Nanobody design against Bacillus anthracis protein pXO2-32

Target, the uncharacterized protein pXO2-32/BXB0031/GBAA_pXO2_0031: CGGSSVPYKKDDTYKDSKDNFITITAENEWRVKGSQNSEANYKVESTEYKGDSHSVVAISVKEKINGSDPLLVVNDYHYYILSPRENGFSLTPIGTSHPNSAQWKEFQEGFKGANDKEEFLKKEVANVNKQNIFKKTN

Starting nanobody, numbered sequentially: EVQLLESGGGEVQPGGSLRLSCAASGFTFSRYVMSWYRQAPGKQREWVSTIFPDGRINYAESVKGRFTISRDNAKNTLYLQMSSLRAEDTAVYYCAKLDVTYLILGIYEILPIYWGQGTLVTVKP

Folding the sequences together gives this model.
């Protein structure tokens, strides 16, 4: 396996247990279609916060496909731990706020102080009850 | 029990302004996503604007630059400042409380939307 922590094969499609779909549309771009008519294109950007197989990505709303979506804000972004899974990946949110939030700053300090970056990331994933697990559909 | 009471509607000339208010009770107002919707005669209810607990704001394209959403958490009140009003803005305006499961990639579940009774805004031809 390469060192890549982001699924990059164009046109691959992934689905979670709630029928939310991710289609890889470009190297750093996903089309995400939610089961409640939420649909948008997202930018997916690597960060310096990486372990051997787990990594932090910044995911932002690039443009809304459903212009009447009340919750999506273009250019809003959040950080997630991207984790490999059998036949897919999972996303684990890091806090709920913009990069200057206390939760993000606490994560950054913990990561920088950790002796084993991969174990730090694994522990962060294990401590979060809410994760989206995506499995390849094709 | 969630209660939402809109006020501030009325008749206004084209180009005019109105400020709508929504008094909220029965929940911790500051913790919830709040929205305005509107429904013109014979049409489906449509989204107008949303304000998040952390202050992020979103507008429908048809109202950007003319409407301003705000909230006063100390008074449990949601506001909609409308300016440059047009005939197509004529509608009953509704305050809404959105119960939203945590967003991941904009993937979310909107549990029941709680609605107010509405306030009528009429922009004269």
């Amino acid at each position: 396996c390469g060192g890549s922590s982001v699924p990059y094969k164009k046109d691959d499609t992934y689905k979670d247990s709630k029928d939310n779909f991710i289609t890889i549309t470009a190297e750093n771009e996903w089309r995400v279609k939610g089961s409640q008519n939420s649909e948008a294109n997202y930018k997916v950007e690597s960060t310096e916060y990486k372990g051997d197989s787990h990594s932090v990505v910044a995911i932002s709303v690039k443009e809304k496909i459903n212009g009447s979506d009340p919750l999506l804000v273009v250019n809003d972004y959040h950080y997630y731990i991207l984790s490999p899974r059998e036949n897919g990946f999972s996303l684990t949110p890091i806090g709920t706020s913009h990069p200057n939030s206390a939760q993000w700053k606490e994560f950054q300090e913990g990561f920088k102080g950790a002796n084993d970056k991969e174990e730090f990331l694994k522990k962060e994933v294990a401590n979060v009850n809410k994760q989206n697990i995506f499995k390849k559909t094709n | 029990e969630v209660q939402l009471l809109e006020s501030g509607g009325g008749e206004v000339q084209p180009g005019g302004s109105l400020r709508l208010s929504c008094a909220a009770s029965g929940f911790t107002f500051s913790r919830y996503v709040m929205s305005w919707y509107r429904q013109a005669p014979g049409k489906q209810r449509e989204w107008v604007s949303t304000i998040f607990p952390d202050g992020r704001i979103n507008y429908a394209e048809s109202v950007k630059g003319r409407f301003t959403i705000s909230r006063d958490n100390a008074k449990n009140t949601l506001y909609l400042q409308m300016s440059s009003l047009r005939a197509e803005d004529t509608a009953v305006y509704y305050c809404a409380k959105l119960d939203v499961t945590y967003l991941i990639l904009g993937i979310y579940e909107i549990l029941p939307i709680y609605w107010g009774q509405g306030t009528l805004v009429t922009v004269k031809p």

All structures and changes in binding were predicted by computer, and none was measured at the bench.

1. With L105V in the binder's CDR3, the modelled interface deteriorated. Neither this design nor the starting nanobody could be placed reliably on the target, so no contact explained the cost of the shorter side chain. The starting sequence remained the incumbent, the best design so far and the basis for the next.

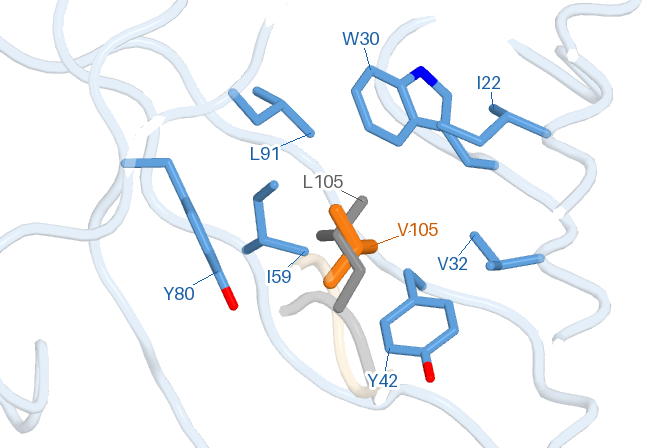
L105V near target I22, Y42 and Y80, with the old side chain in gray, the new one in orange and target residues in blue. Only one of the repeated predictions is pictured each time, with dashes for its possible hydrogen bonds; the description keeps to bonds found in a majority of the models.

2. T50Y+V100I+L105Y also made the modelled interface deteriorate. These mutations enlarged one side chain in CDR2 and two in CDR3, but the added bulk produced no dependable binding mode, and they were dropped.

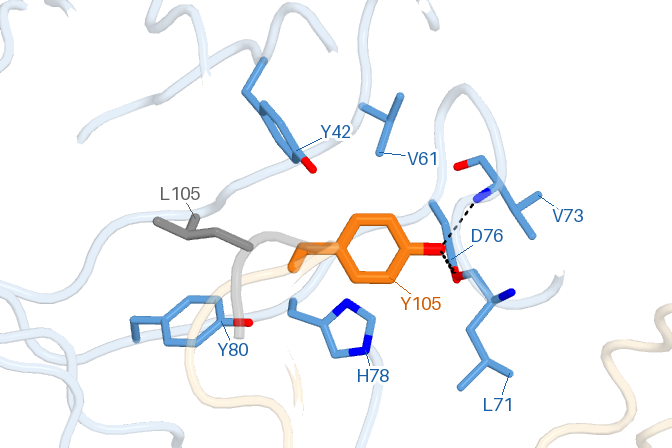
L105Y with target Y42, L71, H78 and Y80.

3. I107F put an aromatic ring into CDR3, and the modelled interface deteriorated. The binder's position was still uncertain, which left the reason unknown.

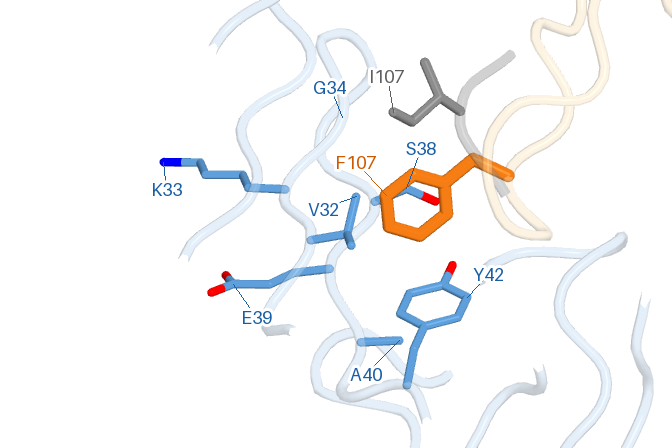
I107F beside target V32, G34, S38 and Y42.

4. Under T50W+N58W+I107Q+Y108M, the modelled interface deteriorated. CDR2 received two large indole rings, while CDR3 gained an amide and lost a phenol. No credible complex emerged in which to judge these changes separately.

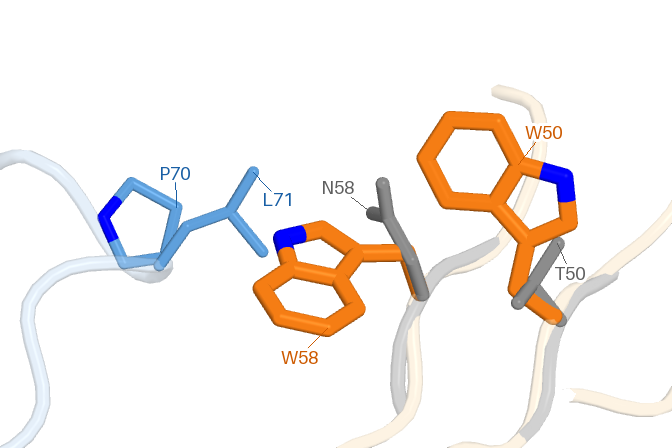
N58W and T50W near target P70 and L71, with the incumbent overlaid on the new pose.

5. V100E+L105V+Y108H+I110H caused the modelled interface to deteriorate. CDR3 became more polar and its placement stayed unresolved. L105V had been unfavorable alone, but its share in this result could not be determined.

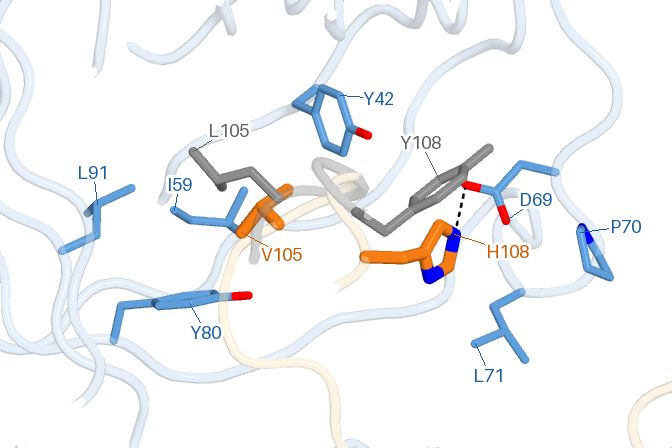
L105V and Y108H with target Y42, D69, L71 and Y80.

6. After Y102E+L103G+I107G, the modelled interface again deteriorated. An acid and two glycines probably made CDR3 more flexible as well as less hydrophobic, though there were no trustworthy contacts to examine. The starting nanobody was still the incumbent.

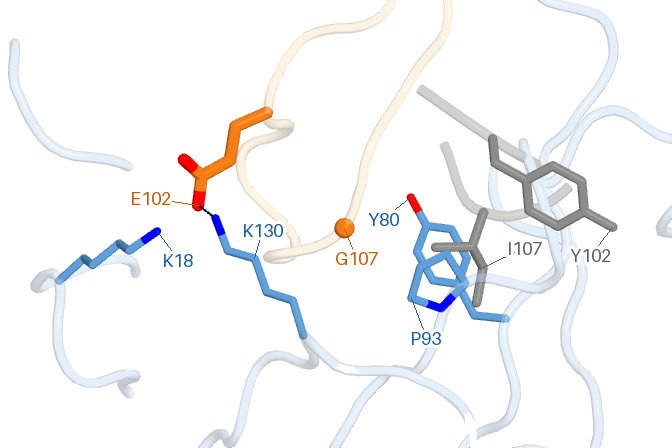
I107G and Y102E with target K18, Y80, P93 and K130, the incumbent superimposed on the new pose.

7. With F52L+T101V+Y102E, the modelled interface improved, and this design became the incumbent. The binder now took up a well-defined position, although the mutated residues did little directly. L52 in CDR2 grazed target L71, while in CDR3, E102 just reached target K130 and V101 had no consistent partner. The benefit may have come through loop shape, and no single mutation could be credited.

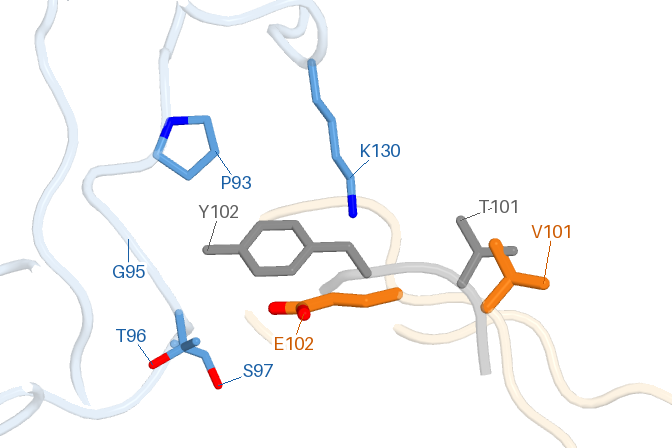
Y102E and T101V near target P93, S97 and K130.

8. V33M+R56N+I57W+N58E left the modelled interface about level, so the incumbent stayed. In CDR1, V33 had rested against target L71, whereas M33 only brushed target L72. In CDR2, R56 had formed a salt bridge with target D76 and a hydrogen bond to target S97, and N58 had bonded to the backbone of target L72. Their replacements made no lasting contact, and position 57 made none before or after. The binder adopted a different pose, which may have offset the losses.

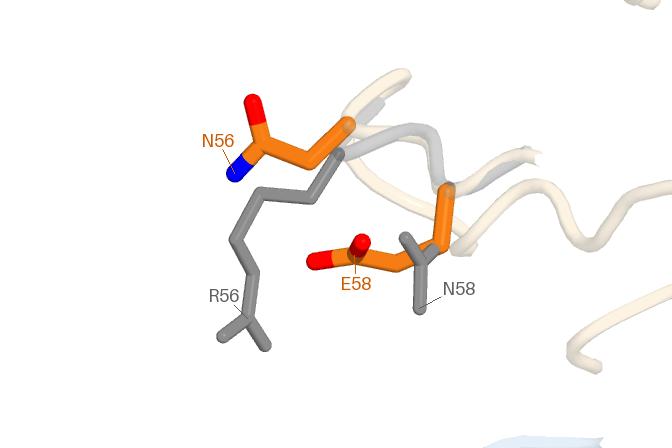
N58E and R56N, with the incumbent overlaid on the new pose and no target residue close enough to draw.

9. L105I+G106D+E109Y+I110Q made the modelled interface deteriorate sharply, and the defined pose was lost. In the incumbent, L105 sat in a hydrophobic pocket formed by target strand residues I22, V32, Y42, I59, Y80 and L91, with its backbone hydrogen-bonded to both tyrosines. Binder I110 lay against target L71 and bonded through its backbone to target Q36, while binder G106 and E109 made only glancing contacts. Reshaping the pocket residue or bringing polar groups to these nonpolar surfaces could each have done the damage.

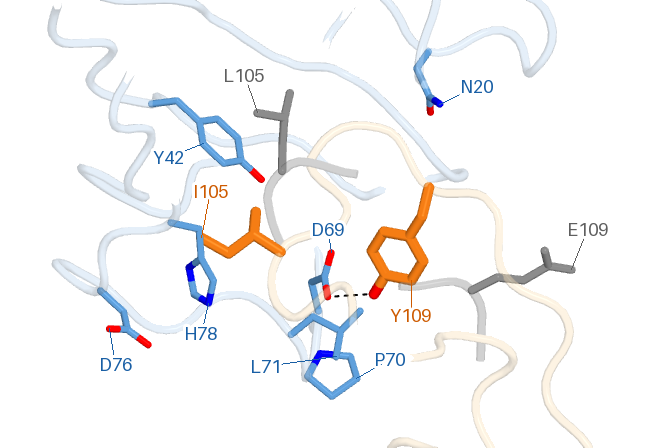
L105I and E109Y with target N20, Y42, L71 and H78.

10. With T50L+N58Y+L105M+I110N, the modelled interface deteriorated greatly, leaving no reliable placement. Binder T50 and N58 had hydrogen-bonded to the target backbone at P70 and L72, respectively. A leucine side chain cannot make such a bond, and tyrosine holds its polar group much farther out than asparagine. The hydrophobic contacts of binder L105 and I110 were exposed to change too, so the cause remained ambiguous.

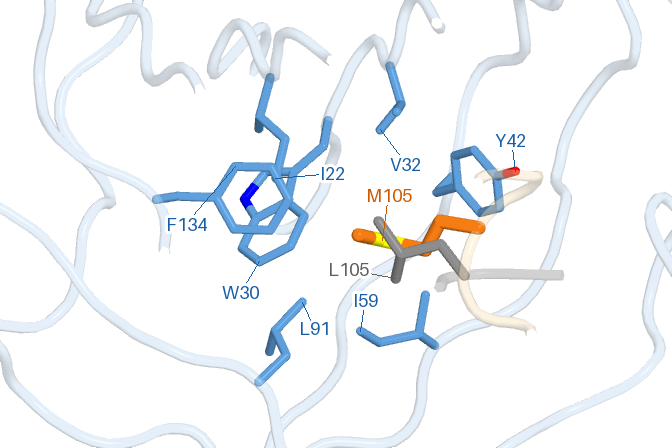
L105M among target I22, V32, Y42, I59 and L91.

11. L52F+I57T+V101T+I113T brought a large deterioration of the modelled interface, and the pose became uncertain. Of the replaced residues, only L52 had reached the target, lightly touching its L71, so the contacts did not explain the result. The design did reverse two of the mutations with which a defined pose first appeared.

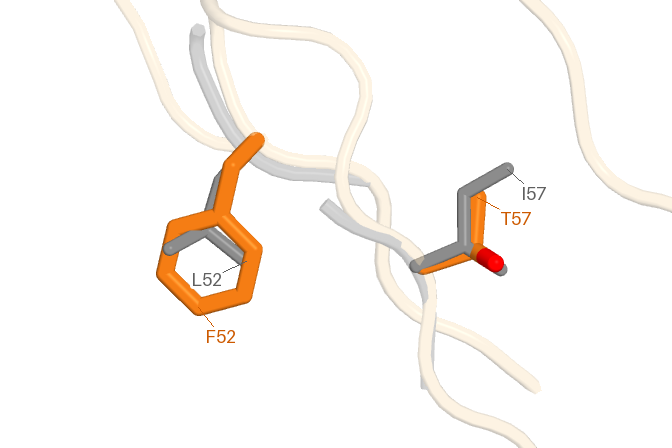
L52F and I57T, with the incumbent superimposed on the new pose and no target residue within drawing range.

12. On N58F alone, the modelled interface deteriorated severely, and the binder no longer settled in a clear position. Phenylalanine has no side-chain donor or acceptor to maintain the hydrogen bond to the backbone of target L72. This isolated change suggested that a compact polar residue in CDR2 helped hold the incumbent against that target loop.

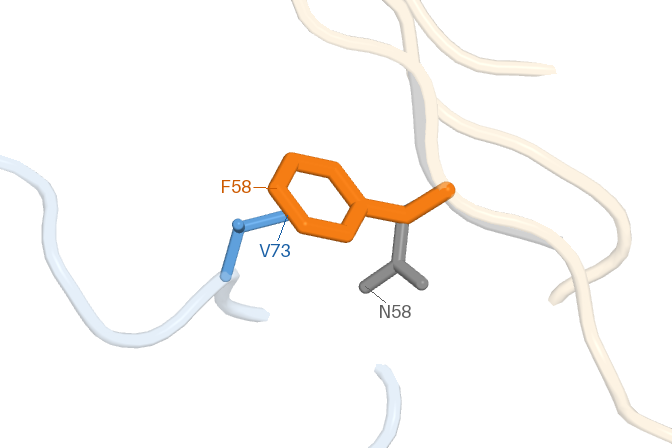
N58F beside target V73, with the incumbent overlaid on the new pose.

13. Following L52I+D54S+G106L+Y108H, the modelled interface deteriorated steeply and no convincing pose remained. Binder Y108 had leaned on target L71, which L52 grazed. Binder D54 had just reached target S97 and H98, and binder G106 had skimmed target L72, H78 and Y80. Leucine may have been too large for the glycine's space, or histidine may have covered target L71 less well.

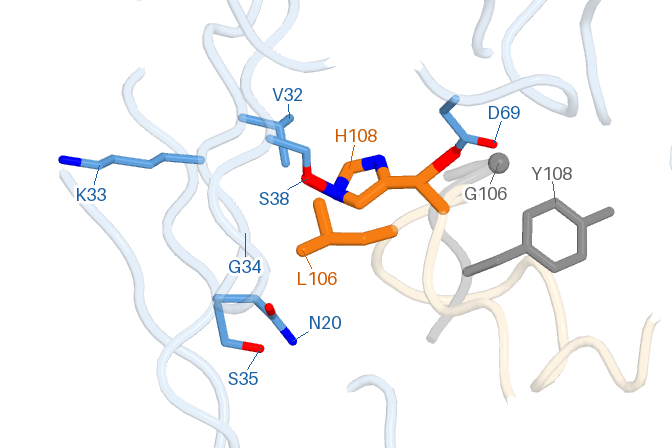
Y108H and G106L with target N20, V32, S38 and D69.

14. L105P made the modelled interface deteriorate heavily, with loss of the defined binding mode. Proline lacks both leucine's reach and a backbone NH, and it restricts loop geometry. It could therefore have left the hydrophobic pocket unfilled while also disturbing the backbone hydrogen bonds to target Y42 and Y80.

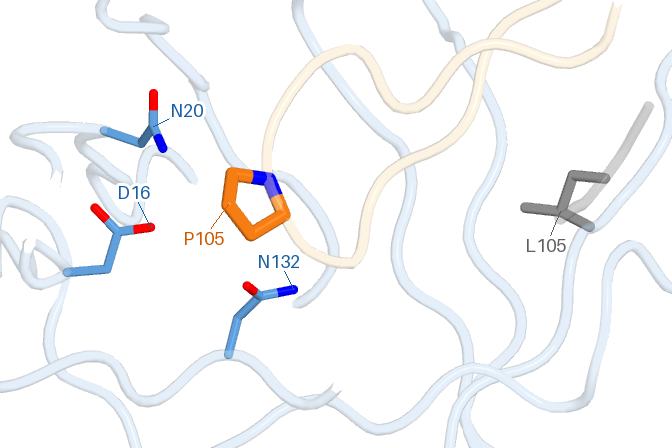
L105P with target D16, N20 and N132, the incumbent superimposed on the new pose.

15. I107V removed one methylene group, and the modelled interface deteriorated sharply. Binder I107 had fitted against target G34 and S38, whereas the valine design could not be positioned with confidence. Side-chain reach may have mattered here, although size alone seemed insufficient, since phenylalanine had been unfavorable in the starting sequence.

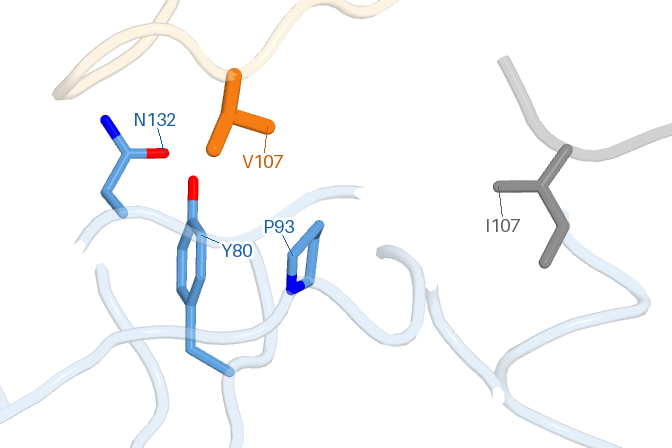
I107V with target Y80, P93 and N132, the incumbent overlaid on the new pose.

16. L52F+V101R+E102Y+I107L improved the modelled interface and gave a new incumbent. The restored F52 lay against target L71 and V73, where leucine had barely made contact. L107 kept target G34 and exchanged target S38 for N20 and V32. The restored Y102 had no regular partner, and R101 came close to the like charge of target K18, so neither offered an obvious benefit. Elsewhere, binder V100 replaced V33 against target L71, and binder Y108 gained contact with target S38 and a hydrogen bond to target D69. Broader packing plausibly helped, but no mutation was isolated, and L52F had also been part of the unfavorable design 11.

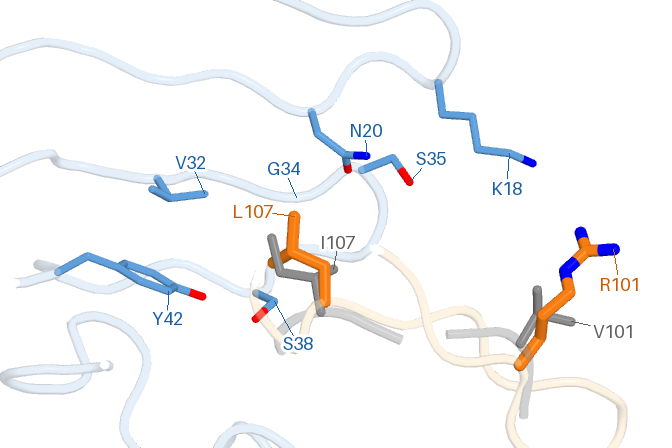
I107L and V101R near target K18, N20, V32 and G34.

17. With P112G, the modelled interface improved greatly, and the mutation was carried forward into a new incumbent. Neither residue at this CDR3 position made persistent contact with the target. Instead, binder Y102 gained a hydrogen bond to target Y80, and binder L107 traded target V32 for L72. Binder R56 lost its packing against target D76, though their salt bridge was present, and binder N58 lost a hydrogen bond to the backbone of target P70. Replacing rigid proline with flexible glycine probably let the loop settle into a better fit.

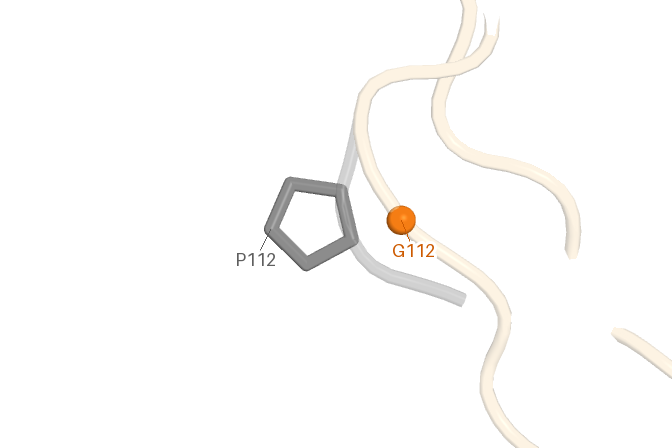
P112G, with no target residue near enough to be drawn.

18. I104V left the modelled interface essentially unchanged, and the incumbent was retained. In CDR3, I104 had touched target Y80, L91, N132 and F134, of which valine kept Y80 and N132. Binder R56 gained a hydrogen bond to target H98. Either the lost packing mattered little or the new bond compensated for it.

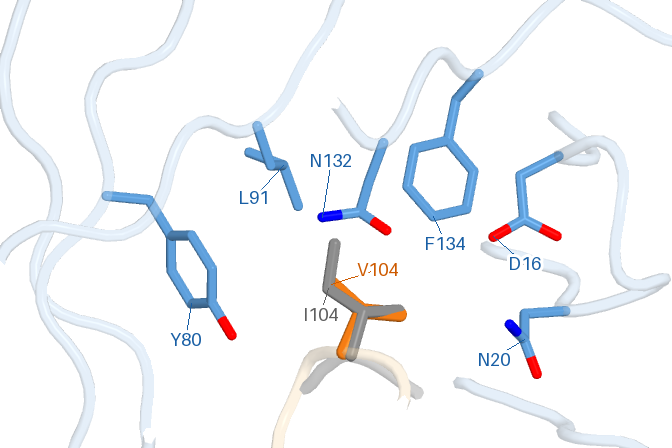
I104V with target Y80, L91, N132 and F134.

The best design overall was design 17, which differed from the start by T101R+I107L+P112G and had a greatly improved, confidently modelled interface: EVQLLESGGGEVQPGGSLRLSCAASGFTFSRYVMSWYRQAPGKQREWVSTIFPDGRINYAESVKGRFTISRDNAKNTLYLQMSSLRAEDTAVYYCAKLDVRYLILGLYEILGIYWGQGTLVTVKP

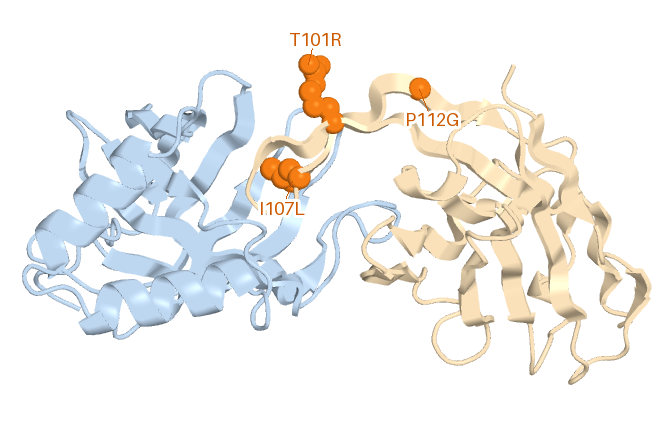
The whole final complex, with the target in pale blue, the binder in pale orange and the side chains that differ from the start as orange spheres.

Against this target, the predictions favored a hydrophobic CDR3 tip on the target's strands. Binder L105 filled the pocket around target Y42 and Y80 and bonded to both through its backbone, and every design that replaced it fared worse. Beside it, binder position 104 accepted isoleucine or valine, Y102 offered a hydrogen bond to target Y80, and position 107 suited leucine or isoleucine. Glycine at binder position 112 was strongly favored over proline, apparently for flexibility.

The predictions also favored enclosing the target loop from S68 to V73. Binder F52, V100, Y108 and I110 surrounded target L71 with aromatic and aliphatic side chains, and framework W47 covered target S68, D69 and P70. The binder's small polar T50 and N58 bonded to that loop's backbone, while its D54 and R56 paired with target H98 and D76, respectively. The clearest binder changes to avoid, each unfavorable on its own in the predictions, were phenylalanine at 58, proline or valine at 105, and valine or phenylalanine at 107.